# Fitting a minibinder to a MazF-family protein

A cysteine sits among leucines and isoleucines at this site on a Parcubacteria protein annotated as transcriptional modulator of MazE/toxin MazF. A tyrosine and several charged side chains lie nearby.

The target: MGILNYIPERGDIVKLDLSPTKGHEQSGYRPMLVVTLKKYNHLSGLMLICPITRTVRDGMFEVLINTAKARGVALSDQIRTIDWKARKVKYIGKAPHETVAEVCYKLGLLIKGE

The starting 64-residue binder: ENDFEMTREKFSKIIKMAEELVKEGGSDEEKEILKEMKKERDKKKYSSKRAAILAFKFFNLRLS

Structure prediction before any mutation:
């Protein structure tokens, strides 16, 4: 039985289909880190996510992710706003609290560097 | 493409949510962020990423 009433929460690691609807295969599936709070996600129907990649470039906004279901770095400066009700969202795991805190901190820095 | 962005239309709805919360009682910091959100909404060179981060900042402060 799948999760019928899943609401994304901050710190969830999810997979979602990033591919266009046609012309390309489903190579766009990869883990994403949910950074917005559950209450915001529920009320707005939206969420902010950061991609997780295995390609480490040692950039200032890369945050190490090392969990059973996702390894690599979260790209805190490559955020996406997702309508999670319109997309298939699959929960796969949870990032440590301190990792999420670091991503959120780095997101705050982007505003100051405008 | 638009599915991955905080479009101006989505952001306007988010701003209305933030306005209602501030009417119920808001800190000076919340009010300042809300002011910045409205400023970004009204820019000719609107930045969907900046809008998304401003929304994140407001609701992180308000709801956490």

Every structure and binding outcome here is computed, not measured. Each mutant is compared with the parent sequence, the best design so far. Residues belong to the binder unless labelled as the target's.

## Phenylalanine 59 to glutamate, asparagine 60 to serine

Q: If I introduce these replacements, does binding go down?

A: Yes, predicted binding drops sharply. In the parent's third helix, Phe59 rests against target Tyr40 and Asn60 hydrogen-bonds to target Arg10. The mutant cannot be placed reliably, perhaps because a charge replaces a ring, or because serine has less reach.

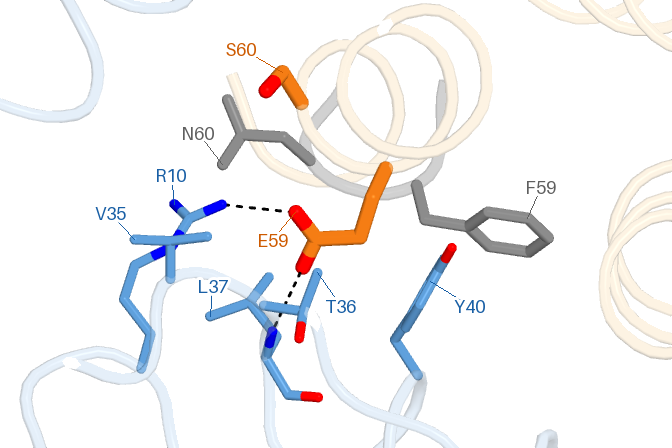
Phenylalanine 59 to glutamate and asparagine 60 to serine (old gray, new orange), near target Arg10 and Tyr40 (blue). These views use one predicted model apiece and draw its polar contacts as dashes; the text follows the consensus of the predictions, so the two can differ.

## Lysine 13 to arginine, leucine 63 to phenylalanine

Q: How does binding fare?

A: Predicted binding improves. Phe63 keeps leucine's contacts with target Lys39 and Tyr40 and adds target Leu43, while neither side chain at 13 makes steady contact. The broader ring plausibly covers more nonpolar surface, though its effect is not isolated. Both replacements carry forward.

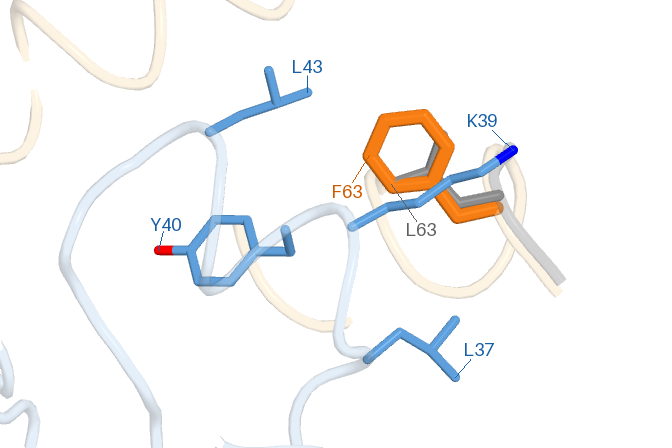
Leucine 63 to phenylalanine, near target Lys39, Tyr40 and Leu43.

## Methionine 6 to tyrosine, phenylalanine 56 to tyrosine

Q: Does this pair raise, lower or preserve binding?

A: It greatly lowers predicted binding. Phe56 sits against target Val35, Leu48, Cys104 and Leu107. Tyr56 loses the valine, and its hydroxyl may suit these greasy neighbours poorly. Tyr6 loses target Leu46, and nearby Asp3 and Phe4 also shed contacts.

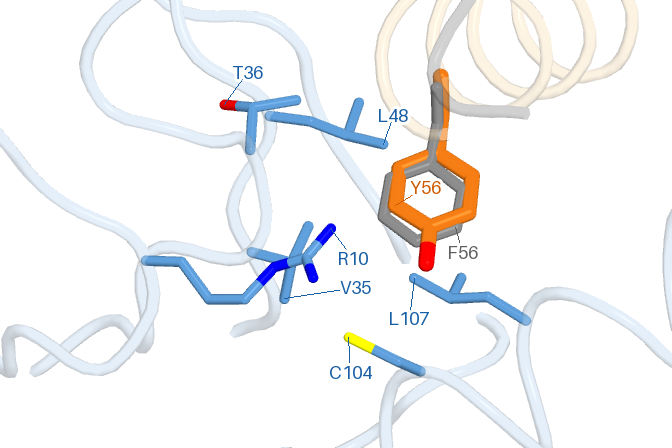
Phenylalanine 56 to tyrosine, near target Val35 and Cys104.

## Arginine 50 to serine, phenylalanine 56 to alanine

Q: Are these replacements harmful or helpful?

A: Very harmful, the prediction says, and no dependable bound arrangement emerges. Serine cannot reproduce Arg50's salt bridge to target Glu114, and alanine probably leaves the ring's space empty.

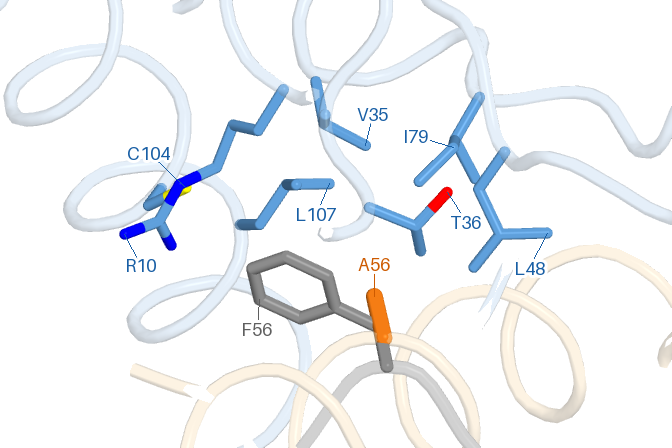
Phenylalanine 56 to alanine, near target Leu48 and Cys104.

## Lysine 57 to methionine, phenylalanine 59 to isoleucine

Q: Does binding fall in this mutant?

A: Yes, modelled binding falls steeply. Met57 still meets target Ile111, and Ile59 keeps target Tyr40 while adding target Thr36. Elsewhere, Phe4 rearranges, Met6 leaves target Leu46 and Lys49 leaves target Ile79, suggesting a wider disturbance of the fit.

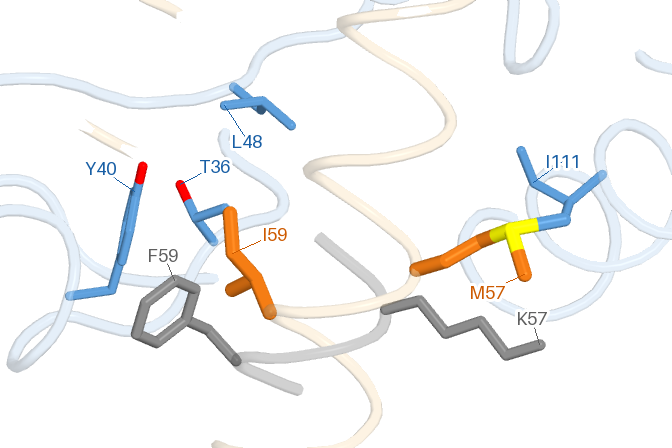
Lysine 57 to methionine and phenylalanine 59 to isoleucine, near target Tyr40 and Ile111.

## Glutamate 1 to leucine, leucine 54 to tyrosine

Q: What happens to binding?

A: Predicted binding is essentially unchanged. Position 1 has no lasting contact either way, and Tyr54 leans on target Ile111 as leucine does, apparently with room to spare. The parent sequence stays.

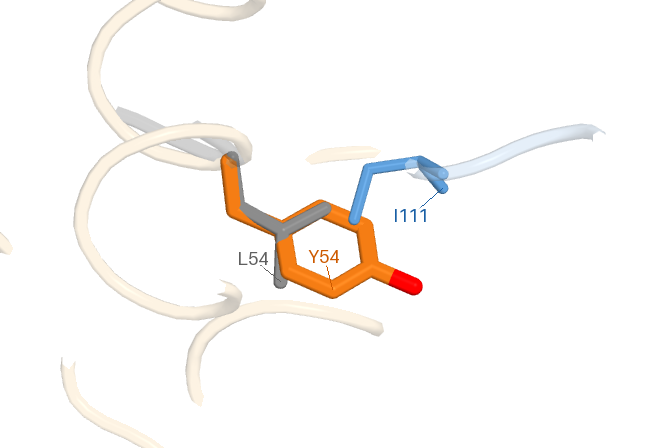
Leucine 54 to tyrosine, beside target Ile111.

## Methionine 6 to leucine, isoleucine 53 to valine

Q: Is binding raised, lowered or preserved?

A: It is roughly preserved in the model. Leu6 loses target Leu46, the smaller Val53 loses target Ile79, and Phe63 slips off target Leu43. The contacts do not explain why this costs so little. Neither replacement is kept.

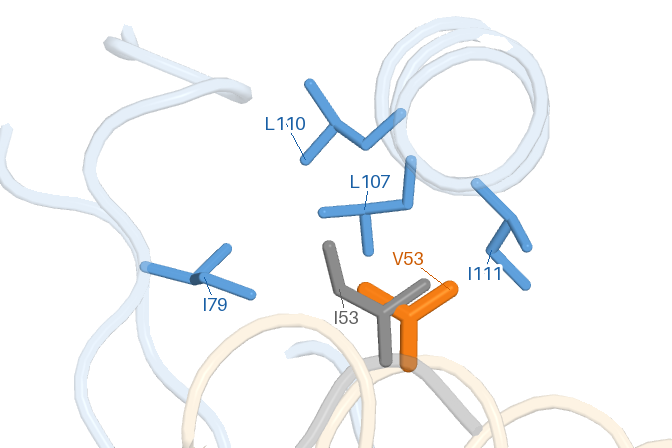
Isoleucine 53 to valine, near target Ile79, Leu110 and Ile111.

## Aspartate 3 to tyrosine, phenylalanine 59 to aspartate

Q: Does this pair help or harm the complex?

A: It does severe predicted harm, leaving the binder's placement uncertain. Tyrosine lacks the charge for Asp3's salt bridge to target Arg87, and aspartate is probably a poor substitute for the ring against target Tyr40.

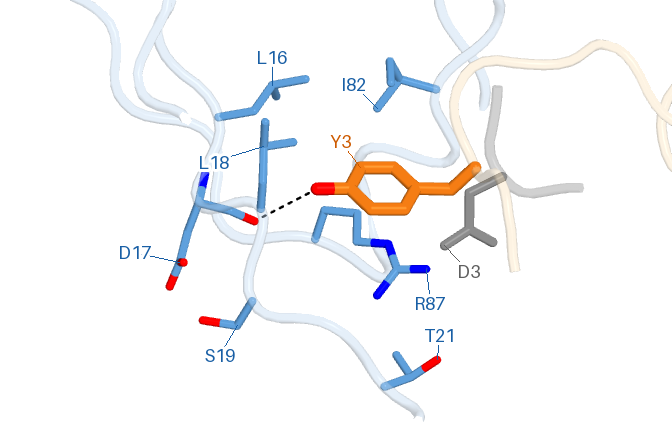
Aspartate 3 to tyrosine, near target Leu18 and Arg87.

## Methionine 6 to threonine, lysine 57 to tryptophan

Q: If I make these replacements, does binding weaken?

A: Yes, computed binding is far weaker. Thr6 gives up methionine's contacts with target Leu46 and Thr81, while bulky Trp57 stays on target Ile111. The binder shifts, breaking Phe4's backbone hydrogen bond to target Thr81. Either replacement could be responsible.

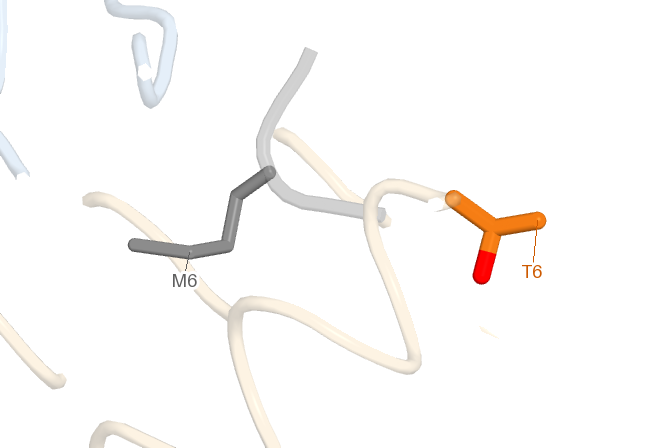
Methionine 6 to threonine, with the old binder overlaid on the new pose.

## Phenylalanine 56 to tryptophan, phenylalanine 59 to leucine

Q: How does binding respond?

A: Predicted binding is badly impaired. Trp56 adds a hydrogen bond to target Val35's backbone, and Leu59 retains target Tyr40. Trp56 also reaches target Ile79, which Lys49 and Ile53 lose, so the larger ring may displace its neighbours.

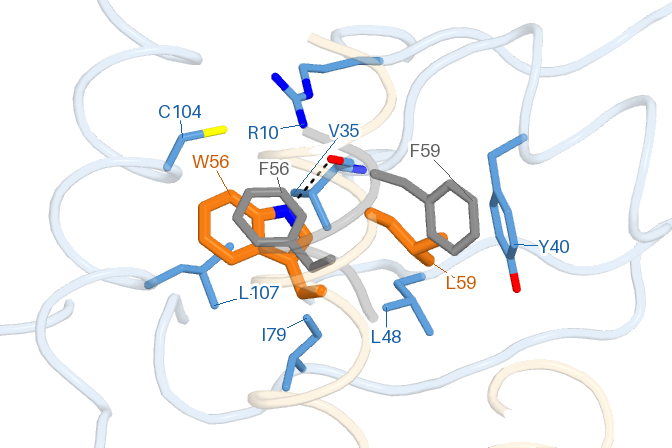
Phenylalanine 56 to tryptophan and phenylalanine 59 to leucine, near target Val35, Tyr40 and Ile79.

## Phenylalanine 4 to glutamate, lysine 49 to arginine

Q: Does binding rise, fall or hold?

A: Modelled binding roughly holds. Glu4 abandons the ring's contacts with target Leu18, Arg80, Ile82 and Arg87, and the loop loses its backbone hydrogen bond and salt bridge. Arg49 gains a salt bridge to target Glu114, which may compensate. The parent sequence stays.

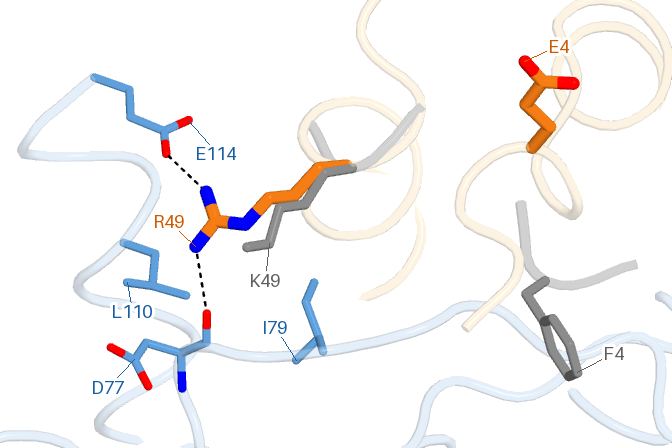
Phenylalanine 4 to glutamate and lysine 49 to arginine, with target Asp77 and Glu114, the old binder overlaid on the new pose.

## Lysine 49 to histidine, alanine 52 to proline

Q: Is this combination helpful or harmful?

A: Very harmful in the model. His49 loses lysine's hydrogen bond to target Asp77's backbone and only grazes target Ile79. Pro52 meets target Leu48 and Ile79 more fully than alanine, but proline lacks a backbone amide hydrogen and may distort the helix.

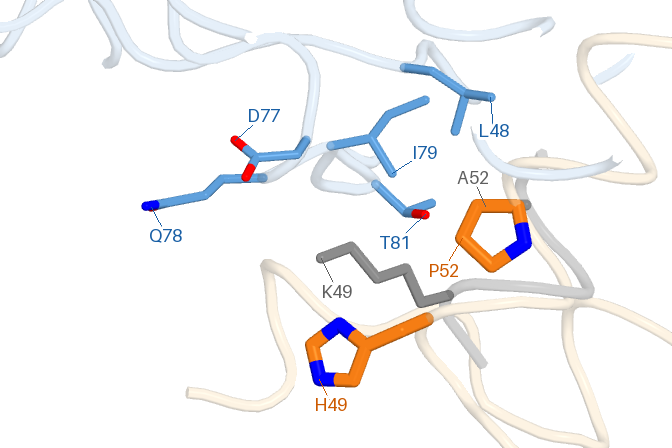
Lysine 49 to histidine and alanine 52 to proline, near target Asp77 and Ile79.

## Lysine 10 to asparagine, arginine 50 to glutamate

Q: Does binding go down with this pair?

A: No, predicted binding holds about steady. Asn10 keeps target Leu46, while the charge reversal at 50 ends the salt bridge to target Glu114. Phe4 loses contacts too, but Glu5 pairs with target Arg87, possibly offsetting the losses. This mutant is set aside.

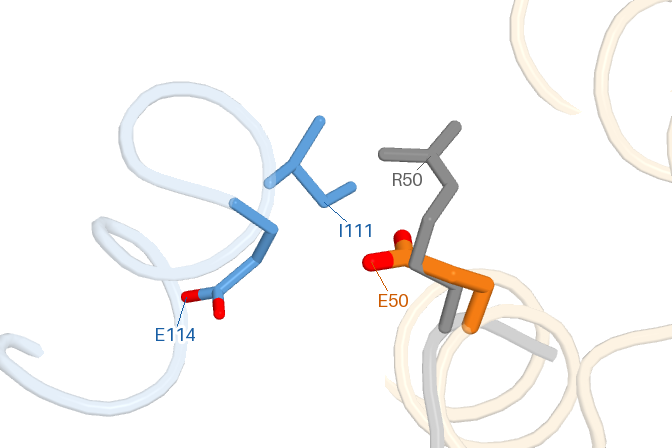
Arginine 50 to glutamate, near target Ile111 and Glu114.

## Leucine 54 to isoleucine, phenylalanine 56 to arginine

Q: What is the binding outcome?

A: Predicted binding is much poorer, with no trustworthy complex to inspect. The replacement beside target Ile111 is conservative, so the likelier cause is arginine bringing a charge into the nonpolar patch around target Cys104.

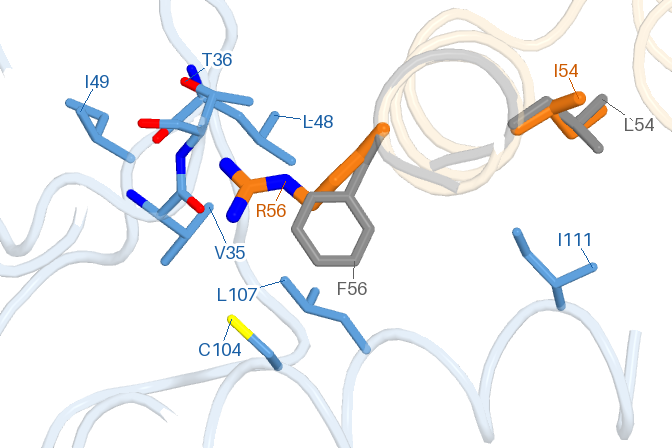
Leucine 54 to isoleucine and phenylalanine 56 to arginine, overlaid on the parent's pose near target Cys104 and Ile111.

## Lysine 10 to asparagine, isoleucine 53 to leucine

Q: Do these replacements raise, lower or preserve binding?

A: They raise predicted binding. Leu53 keeps target Ile79, Leu110 and Ile111 and adds target Leu107, perhaps because leucine branches farther from the backbone. Asn10 still touches target Leu46, and Ile14 gains target Ser44. Either replacement may contribute, and both carry forward.

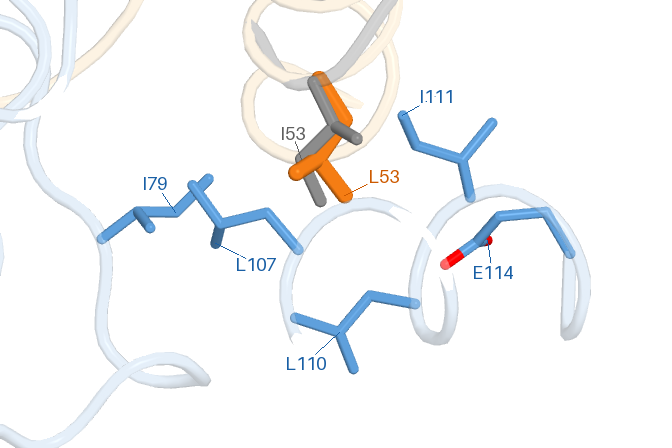
Isoleucine 53 to leucine, near target Ile79, Leu107 and Leu110.

## Methionine 17 to leucine, lysine 49 to arginine

Q: Is the complex helped or harmed?

A: Neither, as the predicted effect is roughly neutral. Met17 lies against target Leu43 and Ser44, whereas Leu17 merely brushes the former. Arg49 adds target Leu110 and a salt bridge to target Glu114, possibly an even trade. Neither is kept.

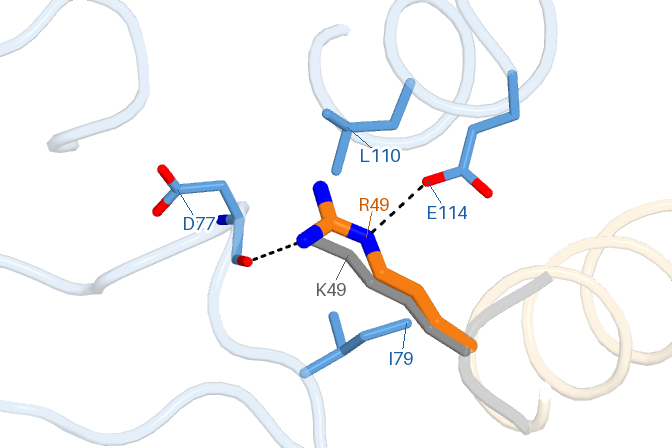
Lysine 49 to arginine, near target Asp77, Leu110 and Glu114.

## Methionine 6 to glutamate, lysine 49 to arginine

Q: If I introduce this pair, does binding drop?

A: Yes, predicted binding drops. Glu6 and Arg49 form salt bridges to target Arg80 and Glu114 but lose target Leu46 and Ile79, respectively, and Phe56 loses target Leu48. The new charge pairs apparently do not repay the lost packing.

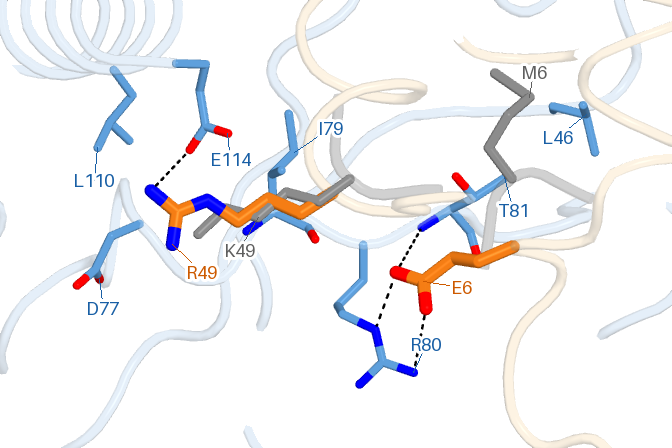
Methionine 6 to glutamate and lysine 49 to arginine, near target Arg80 and Glu114.

## The resulting design

The best design carries lysine 10 to asparagine, lysine 13 to arginine, isoleucine 53 to leucine and leucine 63 to phenylalanine. Its predicted binding is far better than the start's, and in its confidently modelled interface Arg13 hydrogen-bonds to target Ser44's backbone.

Its sequence: ENDFEMTRENFSRIIKMAEELVKEGGSDEEKEILKEMKKERDKKKYSSKRAALLAFKFFNLRFS

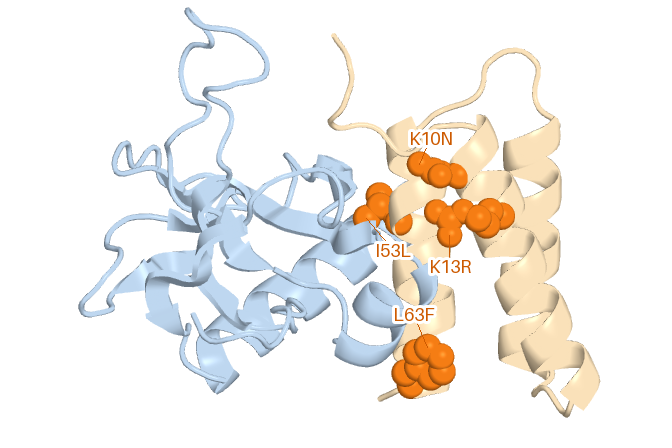
The final complex, target pale blue and binder pale orange, with replaced side chains as orange spheres.

## What this target wants

The predictions favor a closely fitted nonpolar face on the binder's third helix: phenylalanine at 56 beside target Cys104, phenylalanines at 59 and 63 against target Tyr40, and leucine at 53 reaching target Leu107. Every mutant altering 56 or 59 fares far worse, although each carries a second replacement.

Around that face, they favor a nonpolar side chain such as methionine or leucine at 6, and lysine or arginine at 49 near target Asp77. Individual salt bridges appear negotiable. They argue against charge or altered ring size at 56 and 59, proline in the third helix, and trading nonpolar packing for extra charge pairs.